# Side-chain swaps in a minibinder against acyl carrier protein

The target is acyl carrier protein from Burkholderiales.

Target sequence: MNSIERLQDLIHDKFDVDKSKIDPDAPFADYDIDSLTLAELIFAIEDEFHVNVPDSAATSITTLRGLAQLLDELTSAQTA

Starting binder sequence: SGEQTEIAKLIVRSLKNKDREQRKEWKNKFLELAKRSGRDPYVILDEVFDIAFELAEGESEKIKRHLKKLKIFAKPFVKKNQ

Predicted complex (target, then binder):
Amino acid sequence: MNSIERLQDLIHDKFDVDKSKIDPDAPFADYDIDSLTLAELIFAIEDEFHVNVPDSAATSITTLRGLAQLLDELTSAQTA
Amino acid sequence: SGEQTEIAKLIVRSLKNKDREQRKEWKNKFLELAKRSGRDPYVILDEVFDIAFELAEGESEKIKRHLKKLKIFAKPFVKKNQ
Repeated sequence: MNSIERLQDLIHDKFDVDKSKIDPDAPFADYDIDSLTLAELIFAIEDEFHVNVPDSAATSITTLRGLAQLLDELTSAQTA
Repeated sequence: SGEQTEIAKLIVRSLKNKDREQRKEWKNKFLELAKRSGRDPYVILDEVFDIAFELAEGESEKIKRHLKKLKIFAKPFVKKNQ
């Protein structure tokens, strides 16, 4: 399962957003994810994937695809 | 104030419990306090988070790091709700 699909599942599970409405290329604000909700999504990612998302990277994320790319980079750096 | 302390407690609890309803609760309470006070909401945000950091002194480094990050994200939230 790719990171975009994993994040869509996470958003659906944690925030009750219909997966069909989660456009990976649309800004999070388009489907009512405000900045506080985005922060909590990032916390869930850090917990689930055992990564630390730098503050500068966290504040630059506007789309699910951007977050998925960041997650891929962070998890590749931690490959055993 | 006692209301600011109540909000700060909810912030820390919401991080520890990963509780979406406690997040919604502190968010709504903060917005109501800011609107009712007539004060600069960025100043109120700083005051509430100062209390939250004090409350979190005994918590894990993860909770403290998340609290710091949450304050950063709270600023755009305040801006959009003005």

Every structure and every effect on binding described here is predicted by computation, not measured.

1. The first round makes the swap H66M in helix 4 of the starting binder, which serves as the template. His66 rests against target Phe43 and hydrogen-bonds to target Glu46. The swap is predicted to be harmless but no help, so the template stays. Met66 keeps the Phe43 contact without the hydrogen bond, suggesting that this bond is dispensable.

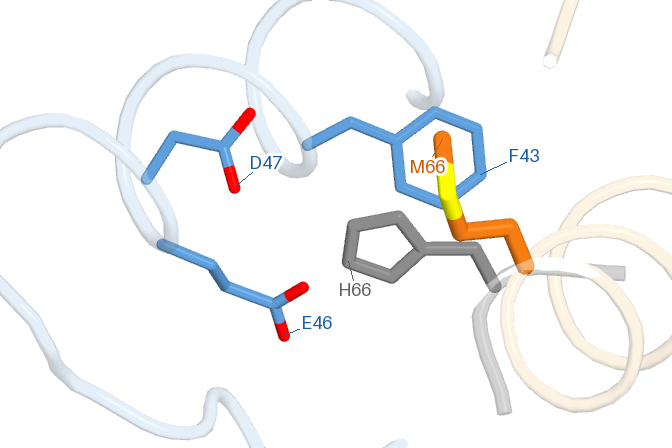
H66M, with the old side chain gray, the new one orange, and target Phe43, Glu46 and Asp47 blue. Throughout, dashed lines are the polar contacts of just the one model drawn; only those that persist from model to model count as bonds in the text.

2. F77Y adds a hydroxyl to a helix 4 residue that touches target Leu36 and makes a backbone hydrogen bond to target Ser35. The computed effect is neutral, and Phe77 is retained. Tyr77 preserves both interactions and reaches target Asp34, so either ring seems to fit.

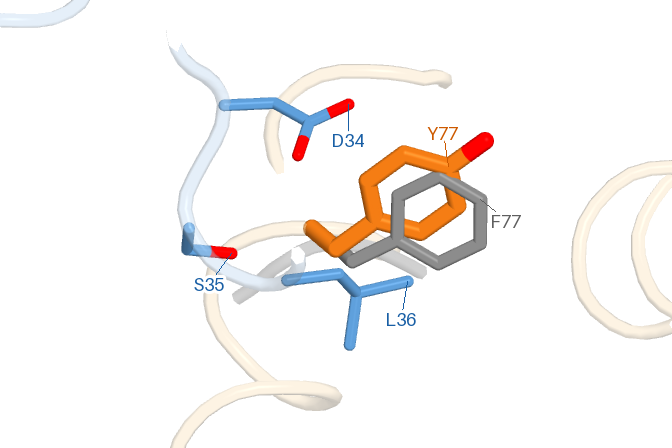
F77Y beside target Asp34, Ser35 and Leu36.

3. This round pairs R23E in helix 2 with K62R in helix 4. Arg23 hydrogen-bonds to target Thr37 and forms a salt bridge with target Glu40, while Lys62 pairs with target Asp47. Predicted binding is essentially unchanged, and neither swap is kept. Arg62 maintains its bridge, but Glu23 brings a like charge near Glu40, hinting that the Arg23 bridge is worth little overall.

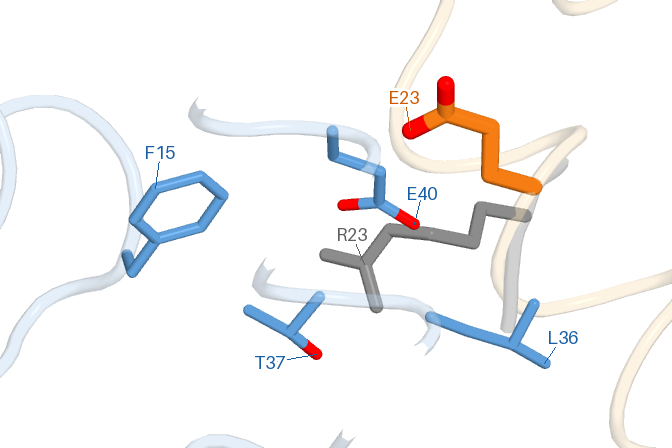
R23E with target Phe15, Leu36, Thr37 and Glu40.

4. R65T and F73W both alter helix 4. Arg65 bonds to target Glu46 and Asn52, and Phe73 lies in a largely nonpolar patch of target Ser35, Leu38, Ala39, Ile42, Ala58 and Thr59. The pair is computed to be unfavorable and is dropped. Thr65 makes no lasting contact, while Trp73 touches the same patch. Either the lost polar bonds or the larger ring could be responsible.

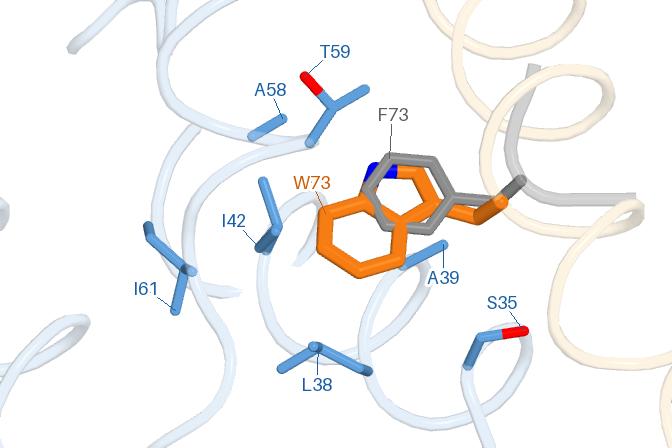
F73W among target Ser35, Leu38, Ala39, Ile42, Ala58 and Thr59.

5. R20T shortens a helix 2 arginine that lies against target Asp16 and forms a salt bridge with it. The result is a predicted gain, and this variant becomes the template. Thr20 hydrogen-bonds to target Glu40, and binder Lys18 gains a backbone hydrogen bond to target Lys14. The smaller side chain may let this region settle closer to the target.

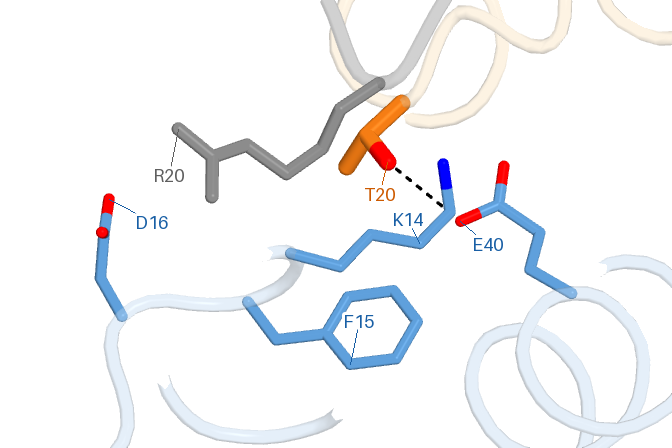
R20T near target Lys14, Phe15, Asp16 and Glu40.

6. Next come R23T in helix 2 and K80E in helix 4. Arg23 engages target Thr37 and Glu40, whereas Lys80 only grazes target Ala29. By the model, the variant is more likely to bind, and both swaps join the template. Thr23 takes over the Glu40 hydrogen bond from binder Thr20. Glu80 bonds to the backbone and side chain of target Ser35, which loses its bonds to the backbones of binder Phe73 and Phe77. Either new arrangement could supply the benefit.

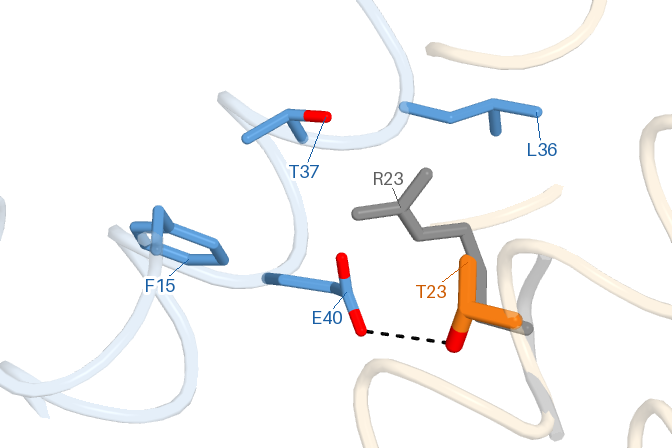
R23T with target Phe15, Leu36, Thr37 and Glu40.

7. K69W replaces a helix 4 lysine that touches target Phe43, bridges to target Glu46 and Asp55, and hydrogen-bonds to the backbone of target Val53. This is predicted to be harmful, and the template stands. Trp69 spreads over target Ile42, Phe43, Val53, Asp55 and Ala58, but binder Ile72 loses touch with Asp55. The bulky ring may disturb its neighbors more than its own contacts repay.

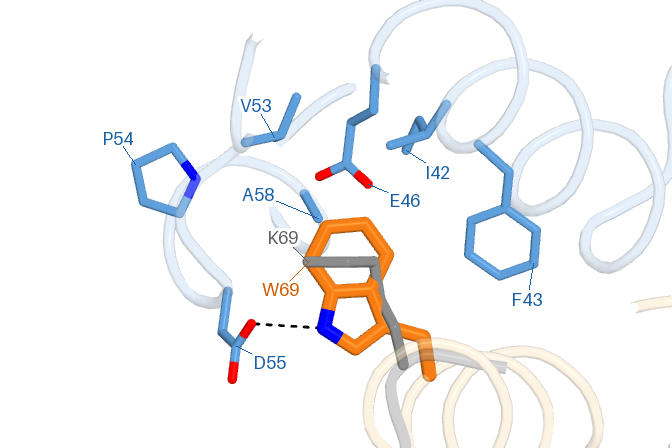
K69W among target Ile42, Phe43, Glu46, Val53, Asp55 and Ala58.

8. K69G removes that same side chain, with its salt bridges and hydrogen bond. The model finds little difference in binding, and Lys69 stays. Gly69 hardly reaches target Phe43 and Asp55. The lysine's bonds may only offset the cost of shedding water, which points to bulk as the problem with tryptophan.

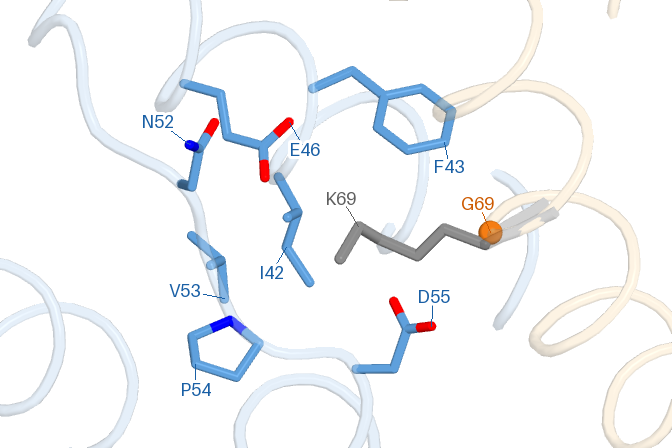
K69G facing target Phe43, Glu46, Val53 and Asp55.

9. Three swaps arrive together: L15I in helix 1, K27W in helix 2 and F73W in helix 4. Leu15 touches target Phe43, Lys27 contacts target Asp34 and Leu36, and Phe73 occupies the nonpolar patch. A large predicted loss follows, and none is kept. Ile15 loses Phe43, Trp27 gives up the Asp34 salt bridge, and Trp73 retains only target Ala39, Ile42 and Ala58. The fit seems to suffer at several sites, so no single swap can be blamed.

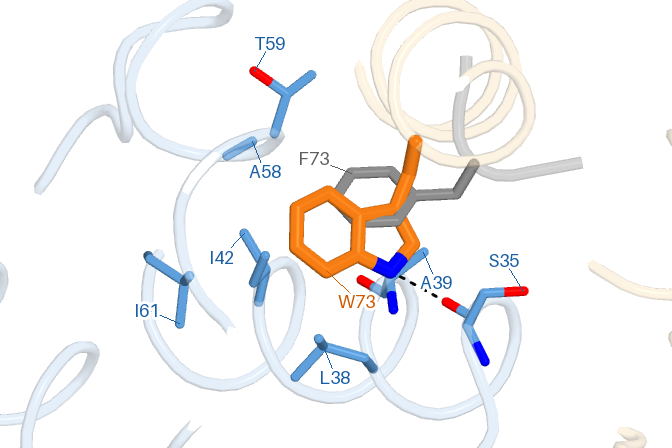
F73W with target Ser35, Leu38, Ala39, Ile42, Ala58 and Thr59.

10. H66F and P76D change helix 4, where His66 contacts target Phe43 and Glu46, and Pro76 sits against target Ser35. The variant is less likely to bind, by the model, and is set aside. Phe66 keeps only Phe43, and Asp76 scarcely meets Ser35. Since methionine also gives up the Glu46 bond without penalty, likelier causes are the phenyl ring's shape or the added negative charge near an acidic target.

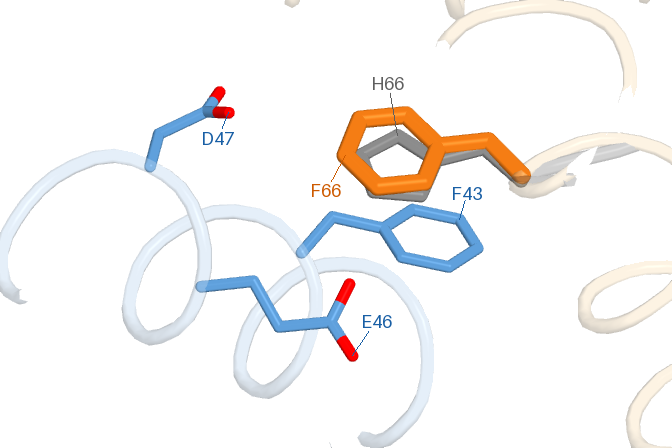
H66F beside target Phe43, Glu46 and Asp47.

11. H66R alone puts a positive charge in place of the histidine touching target Phe43 and Glu46. It is computed to be neutral and is not adopted here. Arg66 lies against Phe43, bonds to its backbone, and bridges to target Glu46 and Asp47. Binder Lys69 loses its own Glu46 bridge, so the new bonds may partly just replace old ones.

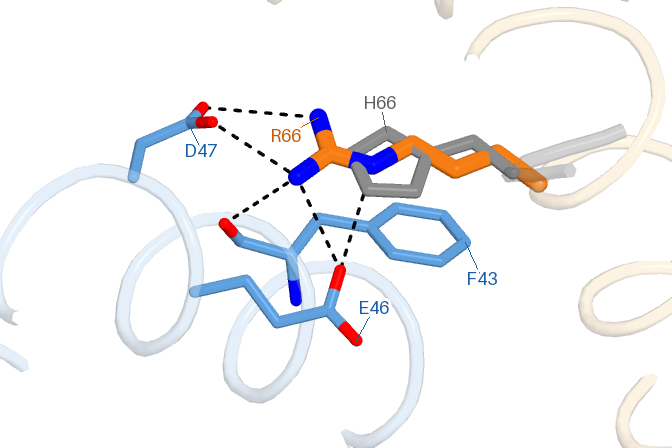
H66R beside target Phe43, Glu46 and Asp47.

12. L15W enlarges the helix 1 leucine that meets target Phe43. The swap is predicted to be very harmful, and Leu15 remains. Trp15 still touches Phe43, but binder Thr20 loses contact with target Lys14 and Glu40. The larger ring probably pushes the neighboring part of the interface apart.

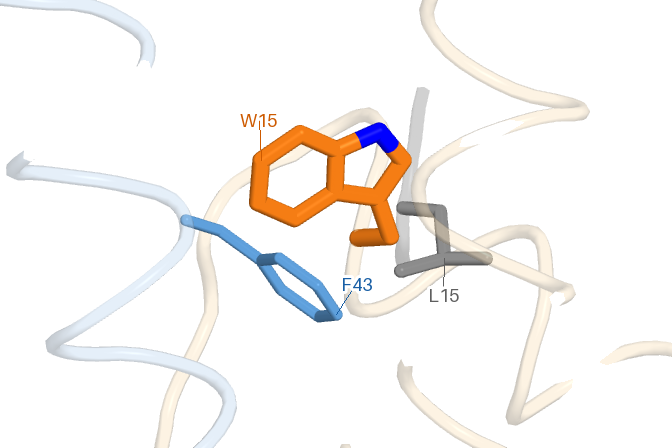
L15W against target Phe43.

13. R65K and F73R act on helix 4, at the arginine that engages target Glu46 and Asn52 and the ring in the nonpolar patch. Computed to be strongly unfavorable, the pair is discarded. Lys65 only brushes Asn52. Arg73 bonds to target Glu46, Asp55 and Val53, keeping just Ala58 of the patch. Uncovering that surface is a plausible cause, though the swap at 65 may contribute.

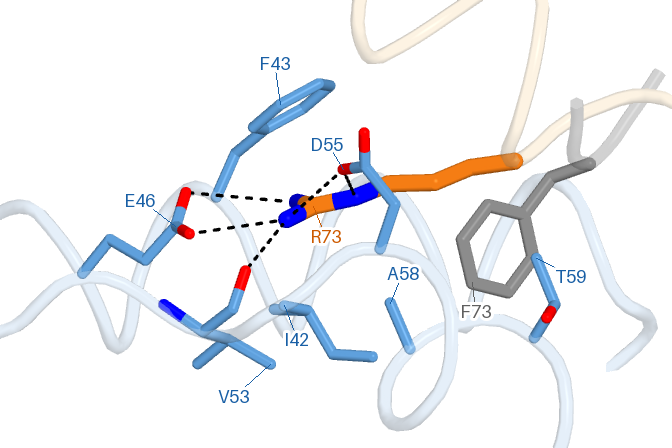
F73R among target Ile42, Glu46, Val53, Asp55 and Ala58.

14. L70Y and F77H introduce polar rings into helix 4. Leu70 touches target Leu36 and Phe43, and Phe77 touches target Asp34 and Leu36. The predicted loss is large, leaving the template unchanged. Tyr70 adds a hydrogen bond to target Glu40, and His77 adds one to Asp34. These bonds may not repay crowding at 70 or reduced hydrophobic surface at 77.

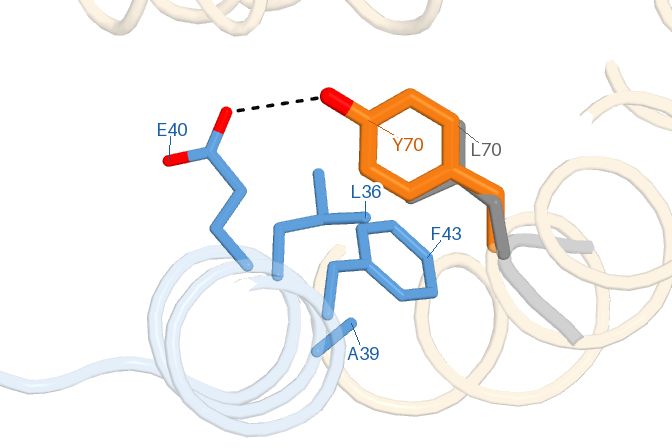
L70Y with target Leu36, Ala39, Glu40 and Phe43.

15. This round combines L15F in helix 1 with F73Y and P76Q in helix 4. The old residues contact the target's Phe43, nonpolar patch and Ser35, respectively. The set is predicted to be harmful and is dropped. Phe15 and Gln76 keep those partners, but Tyr73 loses Ser35, and binder Arg65, His66 and Leu70 also shed contacts. The added bulk may shift helix 4, though the swaps cannot be judged separately.

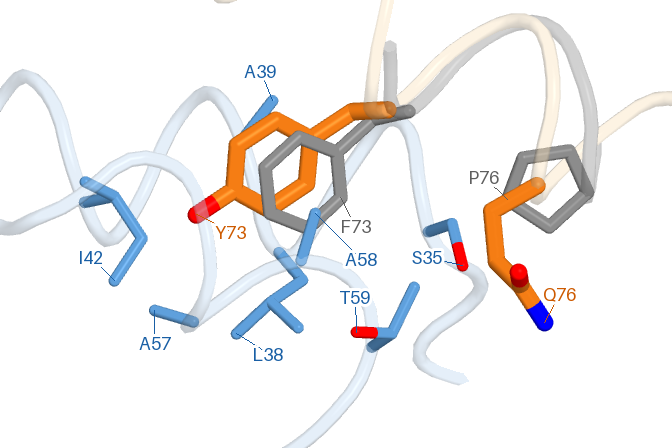
F73Y and P76Q near target Ser35, Leu38, Ala39, Ile42 and Ala58.

16. D19S, in the loop after helix 1, accompanies H66R and P76L in helix 4. Asp19 skims target Glu40, His66 contacts target Phe43 and Glu46, and Pro76 rests on target Ser35. The combination is computed to be favorable and becomes the template. Arg66 again bridges to target Glu46 and Asp47, while binder Arg65 and Lys69 let go of Glu46. Ser19 and Leu76 make only marginal contact. Because H66R alone is neutral, the other swaps presumably matter, but the contacts do not show how.

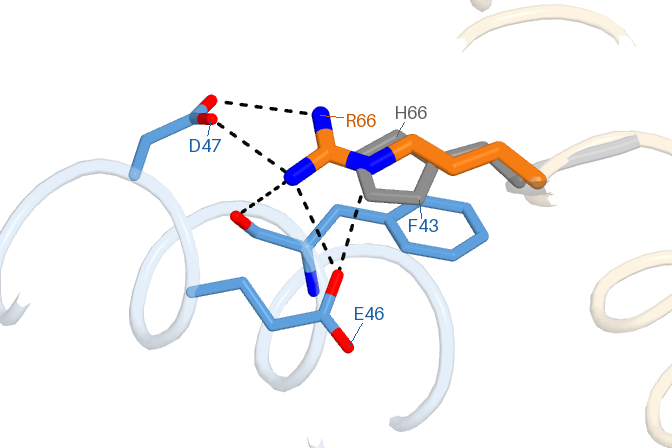
H66R with target Phe43, Glu46 and Asp47.

The best design of the series carries D19S, R20T, R23T, H66R, P76L and K80E. By the model, it is far more likely to bind than the start, and its interface is predicted with confidence.

Final binder sequence: SGEQTEIAKLIVRSLKNKSTEQTKEWKNKFLELAKRSGRDPYVILDEVFDIAFELAEGESEKIKRRLKKLKIFAKLFVKENQ

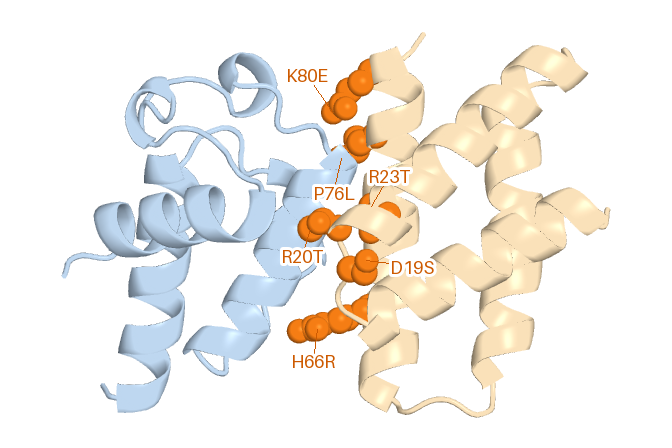
The final complex, with the target pale blue, the binder pale orange, and side chains that differ from the start as orange spheres.

Against this target, the predictions favor a closely fitted hydrophobic center. Binder Leu15 and Leu70 meet target Phe43, binder Phe73 covers the patch around target Ala39, Ile42 and Ala58, and binder Trp26 and Phe77 meet target Leu36, with tyrosine also tolerated at 77.

Around that center, they favor small polar threonines at binder positions 20 and 23 near target Glu40, and glutamate at 80 to bond with target Ser35. Basic residues at binder positions 18, 27, 62 and 66 face target Asp34, Glu46 and Asp47. Thr23, Arg66 and Glu80 show predicted gains only in combinations, and extra salt bridges alone do not ensure one.

The clearest thing to avoid is tryptophan at binder position 15 or 69. Every variant that replaces Leu70 or Phe73 with something larger or more polar is also a predicted loss, although each carries other swaps as well.